# A nanobody against the phosphocarrier protein HPr

The surface covered by this nanobody was a mostly helical face of HPr, a phosphocarrier protein from Bacillota. It mixed aromatic and methionine side chains with polar and positively charged ones.

Target sequence: MQKLTYKVKKMVGIHARPASALAQFARMYQSDIKLYCQNRCANAKRMVEIMELSIHKDEEILFEICGEDECRVVKALQQYCHSYL

Starting nanobody: QVQLQESGGGLVQAGGSLRLSCAASGSISSDNAMGWYRQAPGKEREFVAGIIFVGLANYADSVKGRFTISRDNAKNTVYLQMNSLKPEDTAVYYCAVSVVDDDDDDDNFAGGFNYWGQGTQVTVSS

Co-folded model of the target and the binder:
């Protein structure tokens, strides 16, 4: 299992468009990816669940990644977060 | 149901370039990711590049800076521009698509690419 924490920097947070993009990105990988915010959990591959977390700027999020490609996923998510979140 | 057709493979000298194309047909939602994998003889299939519908791309470290993935959403087509090719890039290149397979009660989406092309051979000579 791999873990990644990140503080969201984008002004608008994670609404429908960023949530769809994140879900599509996560779906490229075999690993299970869970996304946490304020002790609430989402499957990061499902846009609706990400939106229900209501993530805003300056909130800390946690990814939990488990699977055969988990090491590749954590590297990819680090880059994704720095570029888009 | 999705069908994938790769093209653009072939033989090229080291340092050369090739451009792969993959057209997807069938029932494809706009909520998809497309990508490329490769498999060299005697090795496991490995990720090369992926791109989501809005154009955000991700690359394997071994190809970063040399390969560029792009897509044309109107044609449901993904491209792989391969520059500065090395003999190590010799492999069968597979196109893949990840389409969400929703059920009413299915919370266990397994992720990963679920449709695959037949592959196109890329051979880089020294």
């Amino acid at each position: 299992m791999q873990k990644l924490t990140y503080k969201v920097k984008k002004m608008v947070g994670i609404h429908a468009r960023p949530a769809s993009a994140l879900a599509q990105f996560a779906r490229m990988y075999q690993s299970d990816i869970k996304l946490y915010c304020q002790n609430r959990c989402a499957n990061a591959k499902r846009m609706v669940e990400i939106m229900e977390l209501s993530i805003h700027k300056d909130e800390e999020i946690l990814f939990e990644i488990c699977g055969e490609d988990e090491c590749r996923v954590v590297k990819a998510l680090q880059q994704y977060c720095h570029s888009y979140l | 149901q999705v069908q994938l057709q790769e093209s653009g493979g072939g033989l090229v000298q080291a340092g050369g370039s090739l451009r792969l194309s993959c057209a997807a047909s069938g029932s494809i939602s706009s909520d998809n990711a497309m990508g490329w994998y490769r498999q060299a003889p005697g090795k496991e299939r490995e990720f090369v590049a992926g791109i989501i519908f809005v154009g955000l791309a991700n690359y394997a470290d071994s190809v970063k800076g040399r390969f560029t993935i792009s897509r044309d959403n109107a044609k449901n087509t993904v491209y792989l521009q391969m520059n500065s090719l090395k003999p190590e890039d010799t492999a069968v290149y597979y196109c893949a698509v990840s389409v969400v397979d929703d059920d009413d009660d299915d919370d266990n989406f397994a992720g990963g690419f679920n449709y695959w092309g037949q592959g196109t051979q890329v051979t880089v000579s020294s």

Residues are numbered sequentially along each chain, not by an antibody scheme. All structures and binding outcomes were computed, not measured.

At the start, the binder's CDR2 loop lay against target Ala21, Gln24, Phe25, Met28, Tyr29, Tyr80 and Tyr84. CDR3 reached target Arg27, Met28, Tyr29, Lys45 and Arg46, while framework Phe47 rested on target Arg72. Each mutant was built on the running best and compared with it.

## Swapping in Asp58

Aspartate in place of Asn58, in CDR2, gave much tighter computed binding. Asparagine had hydrogen-bonded to target Tyr29. Aspartate kept that bond, packed against target Phe25 and formed a salt bridge with target Arg72, which also gained a hydrogen bond to the backbone of binder Tyr59. The two side chains are similar in shape, so the new charge probably made the difference. This mutant became the running best.

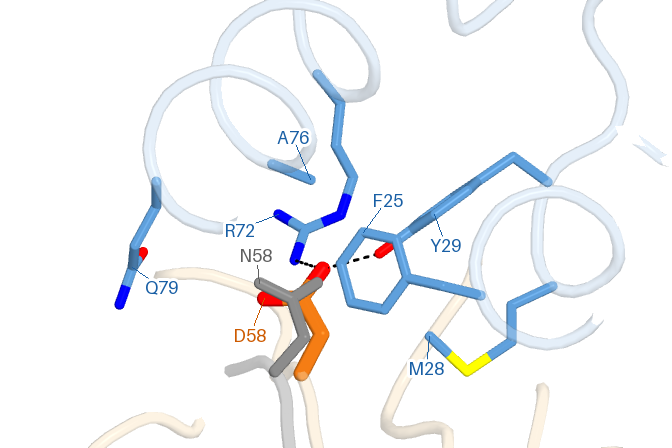
Aspartate in place of Asn58 near target Phe25, Tyr29 and Arg72, with the old side chain gray, the new one orange and target residues blue. Dashes in these pictures mark polar contacts in a single prediction; the description keeps to bonds found in a majority of the models.

## Swapping in Gln31, Leu50, Glu111 and Val112

With glutamine in place of Asp31, leucine in place of Gly50, glutamate in place of Gly111 and valine in place of Gly112, binding would probably be severely compromised. No reliable complex emerged. In CDR1, Asp31 had contacted target Gln24 and Arg27. Gly50 in CDR2 had grazed target Met28, and both CDR3 glycines had lain near target Tyr29. Replacing glycines may have crowded the interface, but no single swap could be blamed.

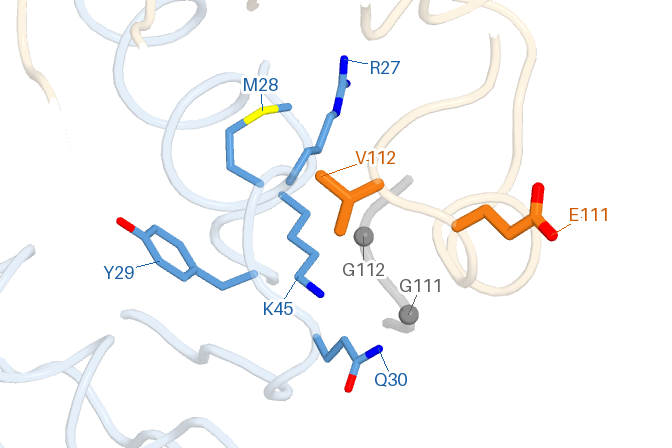
Valine in place of Gly112 and glutamate in place of Gly111, beside target Arg27, Tyr29, Gln30 and Lys45.

## Swapping in Asn58, Thr101 and Phe111

Asparagine in place of Asp58, threonine in place of Asp101 and phenylalanine in place of Gly111 likely made a far looser binder. Asn58 still met target Phe25 and Tyr29, but the salt bridge and Tyr59's bond to target Arg72 were gone. Neither new CDR3 residue made steady contact. Since the first mutant had isolated position 58, the lost charge was the likeliest cause.

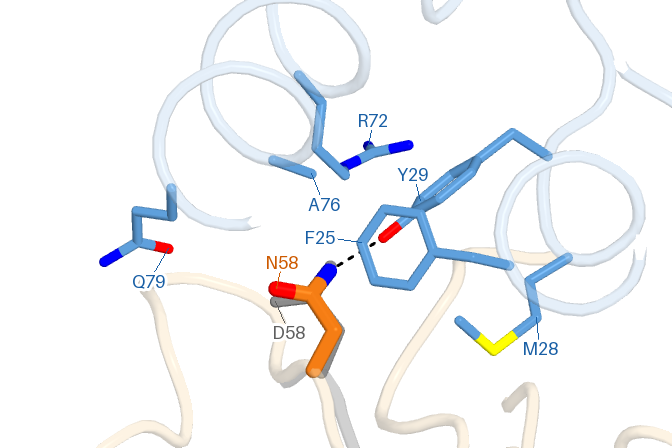
Asparagine in place of Asp58, near target Phe25, Tyr29 and Arg72.

## Swapping in Asp50 and Ser59

Carrying aspartate in place of Gly50 and serine in place of Tyr59, both in CDR2, the binder was predicted to bind far worse and had no dependable docked position. Tyr59 had bonded to target Arg72 through its backbone, which serine could in principle also do. A carboxylate forced against the hydrophobic target Met28 seemed the stronger suspect, although the swaps were not separated.

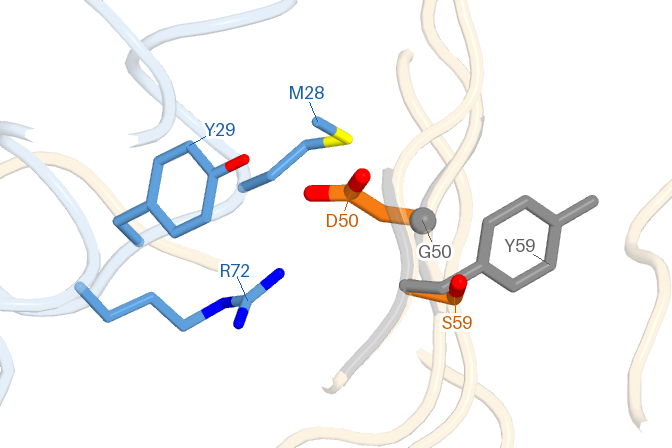
Aspartate in place of Gly50 and serine in place of Tyr59, laid onto the earlier design's pose near target Met28, Tyr29 and Arg72.

## Swapping in Asn31, Gln98, Glu109 and Ile111

When asparagine in place of Asp31, glutamine in place of Ser98, glutamate in place of Phe109 and isoleucine in place of Gly111 were introduced, predicted binding weakened. Asn31 hydrogen-bonded to target Ser20, Gln24 and Arg27. In CDR3, Gln98 kept serine's bond to target Arg27, Glu109 traded packing on that arginine for a salt bridge with target Arg46, and Ile111 made no steady contact. Binder Ala33 lost target Gln24, and binder Tyr37 lost its bond to target Met28. The new polar contacts apparently did not repay these losses.

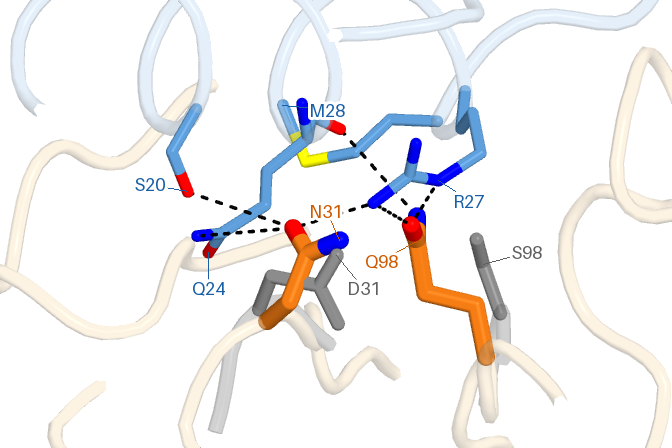
Asparagine in place of Asp31 and glutamine in place of Ser98, with target Ser20, Gln24, Arg27 and Met28.

## Swapping in Val56 and Lys110

With valine in place of Leu56 and lysine in place of Ala110, expected binding went up. In CDR2, valine covered the same aromatic patch as leucine: target Phe25, Tyr80 and Tyr84. In CDR3, Lys110 gave up alanine's faint contacts, while binder Val100 regained packing on target Arg27. These small shifts did not clearly explain the gain. Both swaps were carried forward.

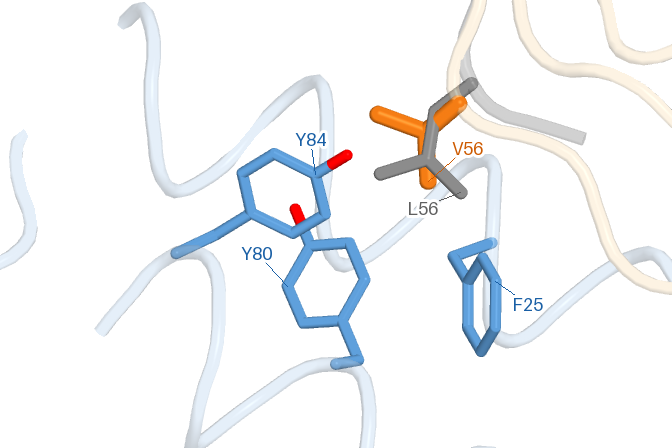
Valine in place of Leu56, beside target Phe25, Tyr80 and Tyr84.

## Swapping in Leu112

Computed binding was weaker for leucine in place of Gly112. Glycine had made a backbone-to-backbone hydrogen bond with target Arg27, whereas leucine only brushed target Arg27, Tyr29 and Gln30. The bulky side chain probably kept CDR3 from approaching closely enough.

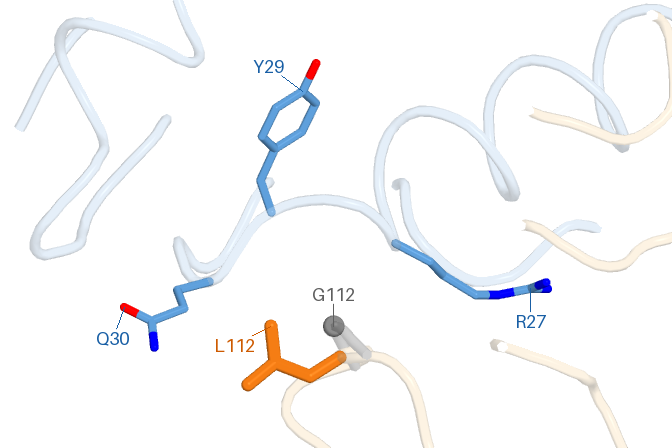
Leucine in place of Gly112, near target Arg27, Tyr29 and Gln30.

## Swapping in Leu51, Asn58 and Ser112

With leucine in place of Ile51, asparagine in place of Asp58 and serine in place of Gly112, binding would probably be badly impaired. The complex could not be modelled with confidence. Ile51 in CDR2 had only skimmed target Met28, and Gly112 had bonded to target Arg27. Removing the charge facing target Arg72 likely hurt, but earlier designs with Asn58 had still docked, so the other swaps may have contributed.

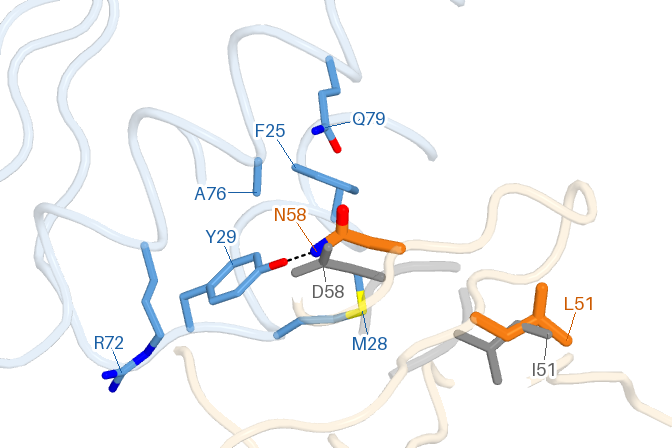
Asparagine in place of Asp58 and leucine in place of Ile51, near target Phe25, Met28, Tyr29 and Arg72.

## Swapping in Asn31, Ser53 and Ala98

Asparagine in place of Asp31, serine in place of Phe53 and alanine in place of Ser98 likely made a tighter binder. Position 31 exchanged a backbone bond to target Arg27 for a hydrogen bond to target Ser20. In CDR2, Ser53 kept the backbone bond to target Gln24 and added one through its hydroxyl. Ala98 packed on target Arg27 where serine had hydrogen-bonded.

Nearby, binder Val99 gained a backbone bond to target Arg27, and Val100 settled against target Ala23 and Gln24. Smaller side chains may have let the loops sit closer to the helix. All three swaps entered the running best.

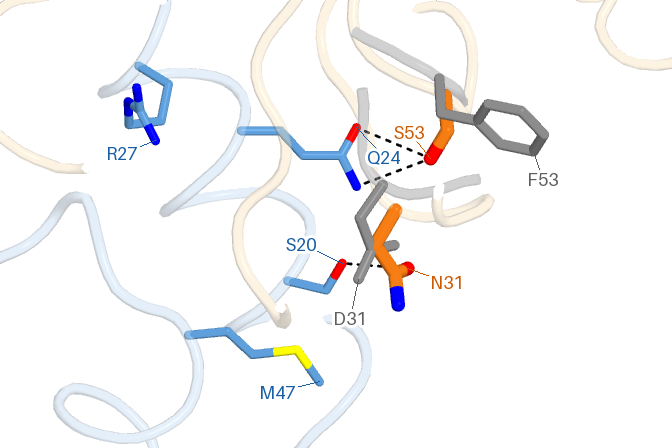
Asparagine in place of Asp31 and serine in place of Phe53, with target Ser20, Gln24, Arg27 and Met47.

## Swapping in Thr57, Ile99, Ser107 and Val109

Carrying threonine in place of Ala57, isoleucine in place of Val99, serine in place of Asp107 and valine in place of Phe109, the binder was predicted to bind like the running best. Val109 packed on target Arg27 and Arg46 as phenylalanine had, suggesting that a ring was not essential. Ile99 lost the backbone bond to target Arg27, Thr57 grazed target Phe25, and position 107 stayed clear. The swaps were not kept.

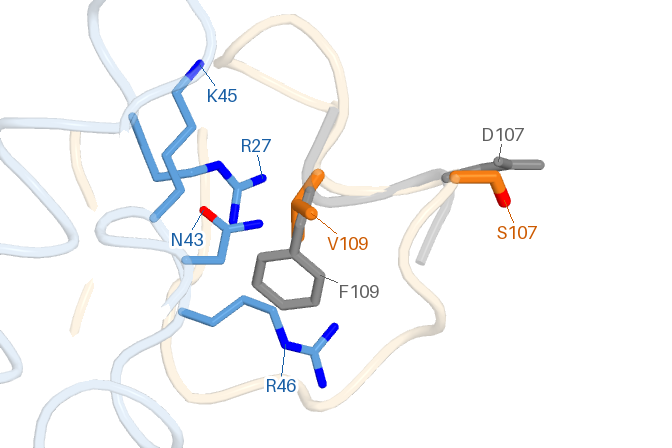
Valine in place of Phe109 and serine in place of Asp107, near target Arg27, Lys45 and Arg46.

## Swapping in Ile99, Tyr109, Ser112 and Trp113

When isoleucine in place of Val99, tyrosine in place of Phe109, serine in place of Gly112 and tryptophan in place of Phe113 were introduced into CDR3, predicted binding improved. Ile99 kept the backbone bond to target Arg27, and Tyr109 stayed on that arginine while leaving target Arg46.

Glycine at 112 had bonded only through its backbone. Serine added side-chain bonds to target Lys45 and the backbone of target Arg27 and Tyr29, plausibly because it is small and polar where leucine had been bulky and nonpolar. Trp113 retained packing on target Met28, extended it to target Arg27 and bonded to that arginine's backbone. The four swaps were carried forward, with none credited alone.

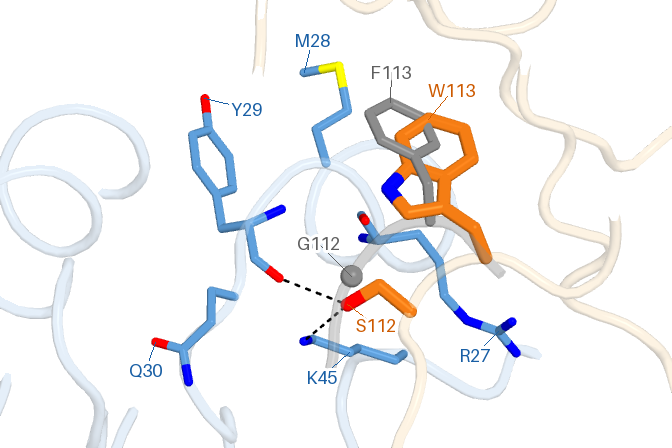
Serine in place of Gly112 and tryptophan in place of Phe113, with target Arg27, Met28, Tyr29 and Lys45.

## Swapping in Ser101, Ser107 and Phe113

With serine in place of Asp101, serine in place of Asp107 and phenylalanine in place of Trp113, expected binding stayed flat. Ser101 loosened its packing on target Met47, and Ser107 barely reached the target. Phe113 no longer packed on target Arg27 but still bonded to its backbone and covered target Met28. Either aromatic residue seemed adequate, and the running best stood.

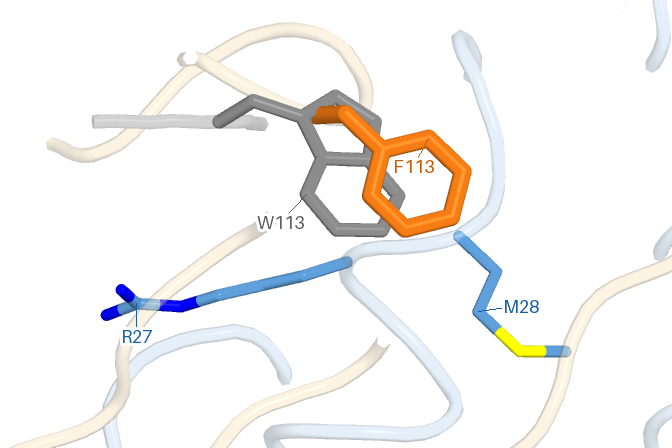
Phenylalanine in place of Trp113, beside target Arg27 and Met28.

## Swapping in Thr106

Computed binding was essentially unaltered by threonine in place of Asp106. This CDR3 aspartate had only skimmed target Arg46, and threonine made no steady contact, so there was probably little to lose. The swap was dropped.

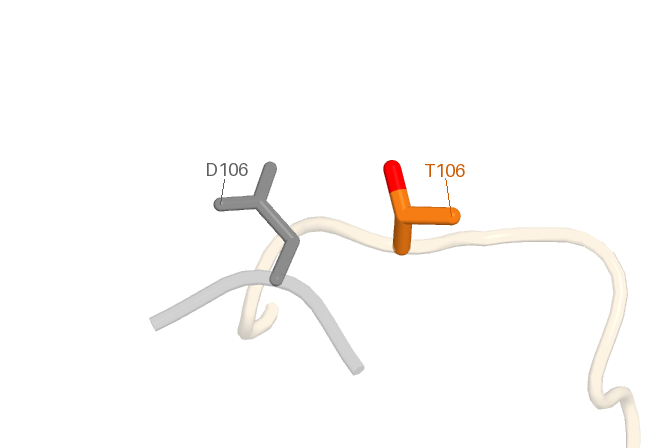
Threonine in place of Asp106, with no target residue close enough to be drawn.

## Swapping in Thr32, Thr33 and His52

With threonine in place of Asn32, threonine in place of Ala33 and histidine in place of Ile52, binding would probably be greatly compromised. No trustworthy arrangement on the target was found. In CDR1, Asn32 had grazed target Gln24 and Ala33 had packed on it. Ile52 in CDR2 had nestled against target Ala21, Gln24 and Phe25. A polar ring may have suited that largely hydrophobic spot poorly, or Thr33 may have crowded it.

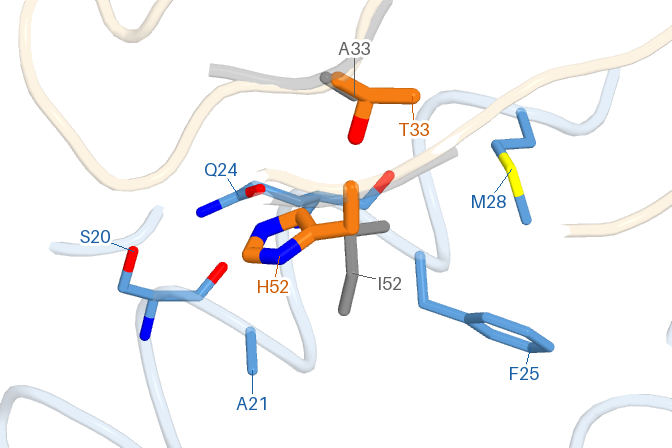
Histidine in place of Ile52 and threonine in place of Ala33, laid onto the earlier design's pose near target Ala21, Gln24 and Phe25.

## Swapping in Ser103

Serine in place of Asp103 likely made the binder neither tighter nor looser. Aspartate had brushed target Arg46 and Val48, and serine brushed only the arginine. This CDR3 charge appeared dispensable, but the swap was not adopted.

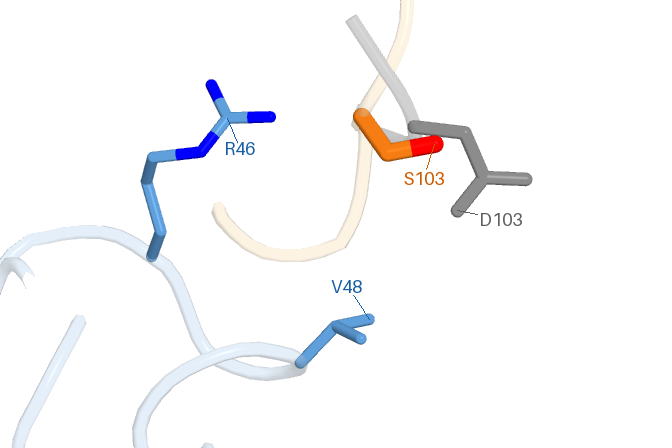
Serine in place of Asp103, near target Arg46 and Val48.

## Swapping in Arg50

Carrying arginine in place of Gly50, the binder was predicted to bind far worse. Where glycine had hardly touched target Met28, arginine bonded to its backbone and packed on it and target Tyr29. However, it brought positive charge close to target Arg72. Binder Val56 also lost target Phe25, Val100 lost packing on target Met47, and Ser112 lost target Lys45. Bulk probably shifted the interface, with repulsion adding to the cost.

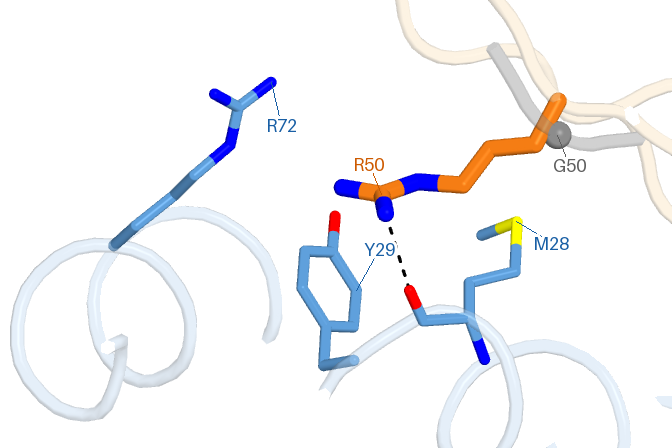
Arginine in place of Gly50, with target Met28, Tyr29 and Arg72.

## Swapping in Tyr50 and Leu99

When tyrosine in place of Gly50 and leucine in place of Ile99 were introduced, predicted binding weakened sharply. Tyr50 packed on target Met28 and Tyr29 and hydrogen-bonded to the latter, while Leu99 kept the backbone bond to target Arg27. Yet binder Asn31, Ala33 and Ala98 lost their packing on target Met47, Gln24 and Arg27, respectively. Tyrosine is uncharged, which pointed to size as the shared problem at position 50.

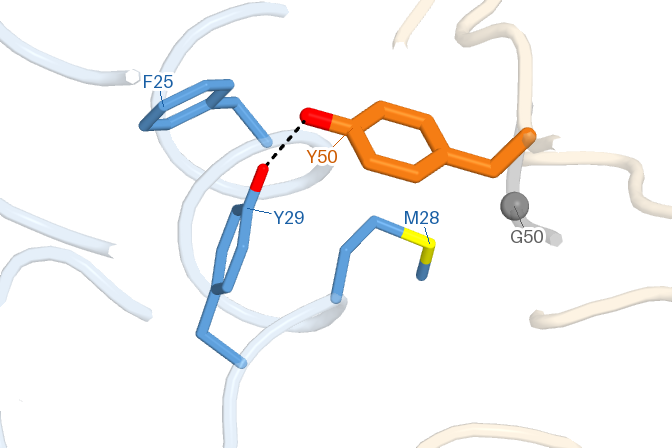
Tyrosine in place of Gly50, near target Phe25, Met28 and Tyr29.

## Swapping in Ala50, Ile53 and Leu99

With alanine in place of Gly50, isoleucine in place of Ser53 and leucine in place of Ile99, expected binding stayed level. Ala50 packed on target Met28, though binder Trp113 lost that contact. Ile53 replaced the hydroxyl bond to target Gln24 with packing and kept the backbone bond. Leu99 only grazed target Arg27. Its tolerance here further implicated Tyr50 in the previous mutant, and position 50 apparently had room for a methyl group. The running best was unchanged.

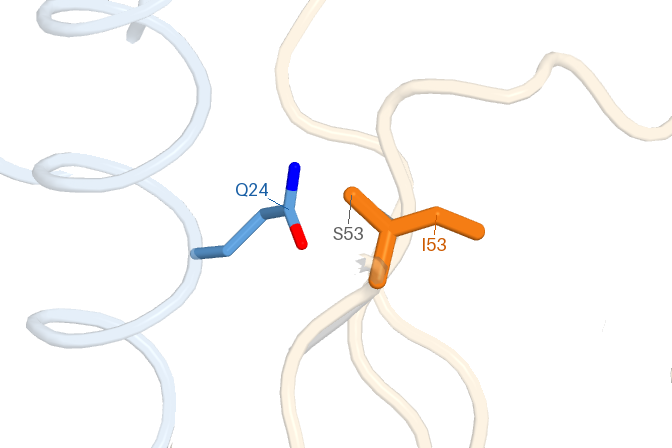
Isoleucine in place of Ser53, beside target Gln24.

## The resulting design

The best design overall was the mutant that introduced Ile99, Tyr109, Ser112 and Trp113, having inherited Asn31, Ser53, Val56, Asp58, Ala98 and Lys110. Its interface was modelled with confidence, and it was predicted to bind far better than the starting nanobody.

Final nanobody: QVQLQESGGGLVQAGGSLRLSCAASGSISSNNAMGWYRQAPGKEREFVAGIISVGVADYADSVKGRFTISRDNAKNTVYLQMNSLKPEDTAVYYCAVAIVDDDDDDDNYKGSWNYWGQGTQVTVSS

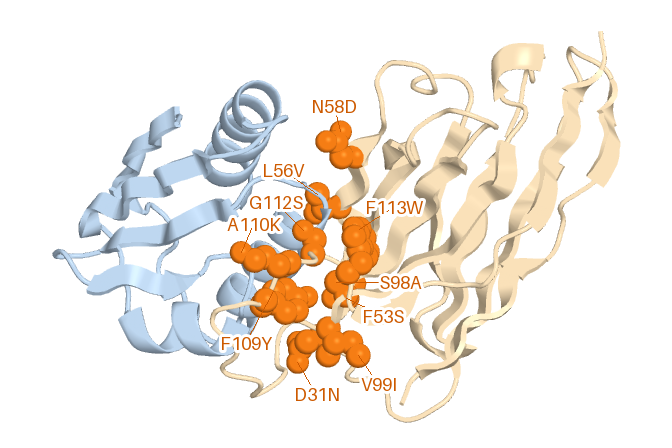
The whole final complex, with the target pale blue, the binder pale orange and side chains that differ from the start as orange spheres.

## What this target wanted from a binder

The predictions most clearly favored aspartate at binder position 58, facing target Arg72 and Tyr29. They also favored hydrophobic side chains at binder positions 52 and 56 over target Phe25 and its neighbors. Small residues at 33 and 53 suited target Gln24, and Asn31 supplied a partner for target Ser20.

CDR3 did best when wrapped around target Arg27, with Ala98, Val100 and residue 109 packing against it and backbone hydrogen bonds holding the loop close. The preferred arrangement had a small side chain at binder position 112, serine in the best design, and an aromatic one at 113 over target Met28. The binder's aspartates at 101, 103, 106 and 107 appeared to matter little.

The predictions argued against neutralizing binder Asp58, placing a bulky hydrophobic residue at 112, or putting anything larger than alanine at 50, where new local contacts came at the expense of the wider fit.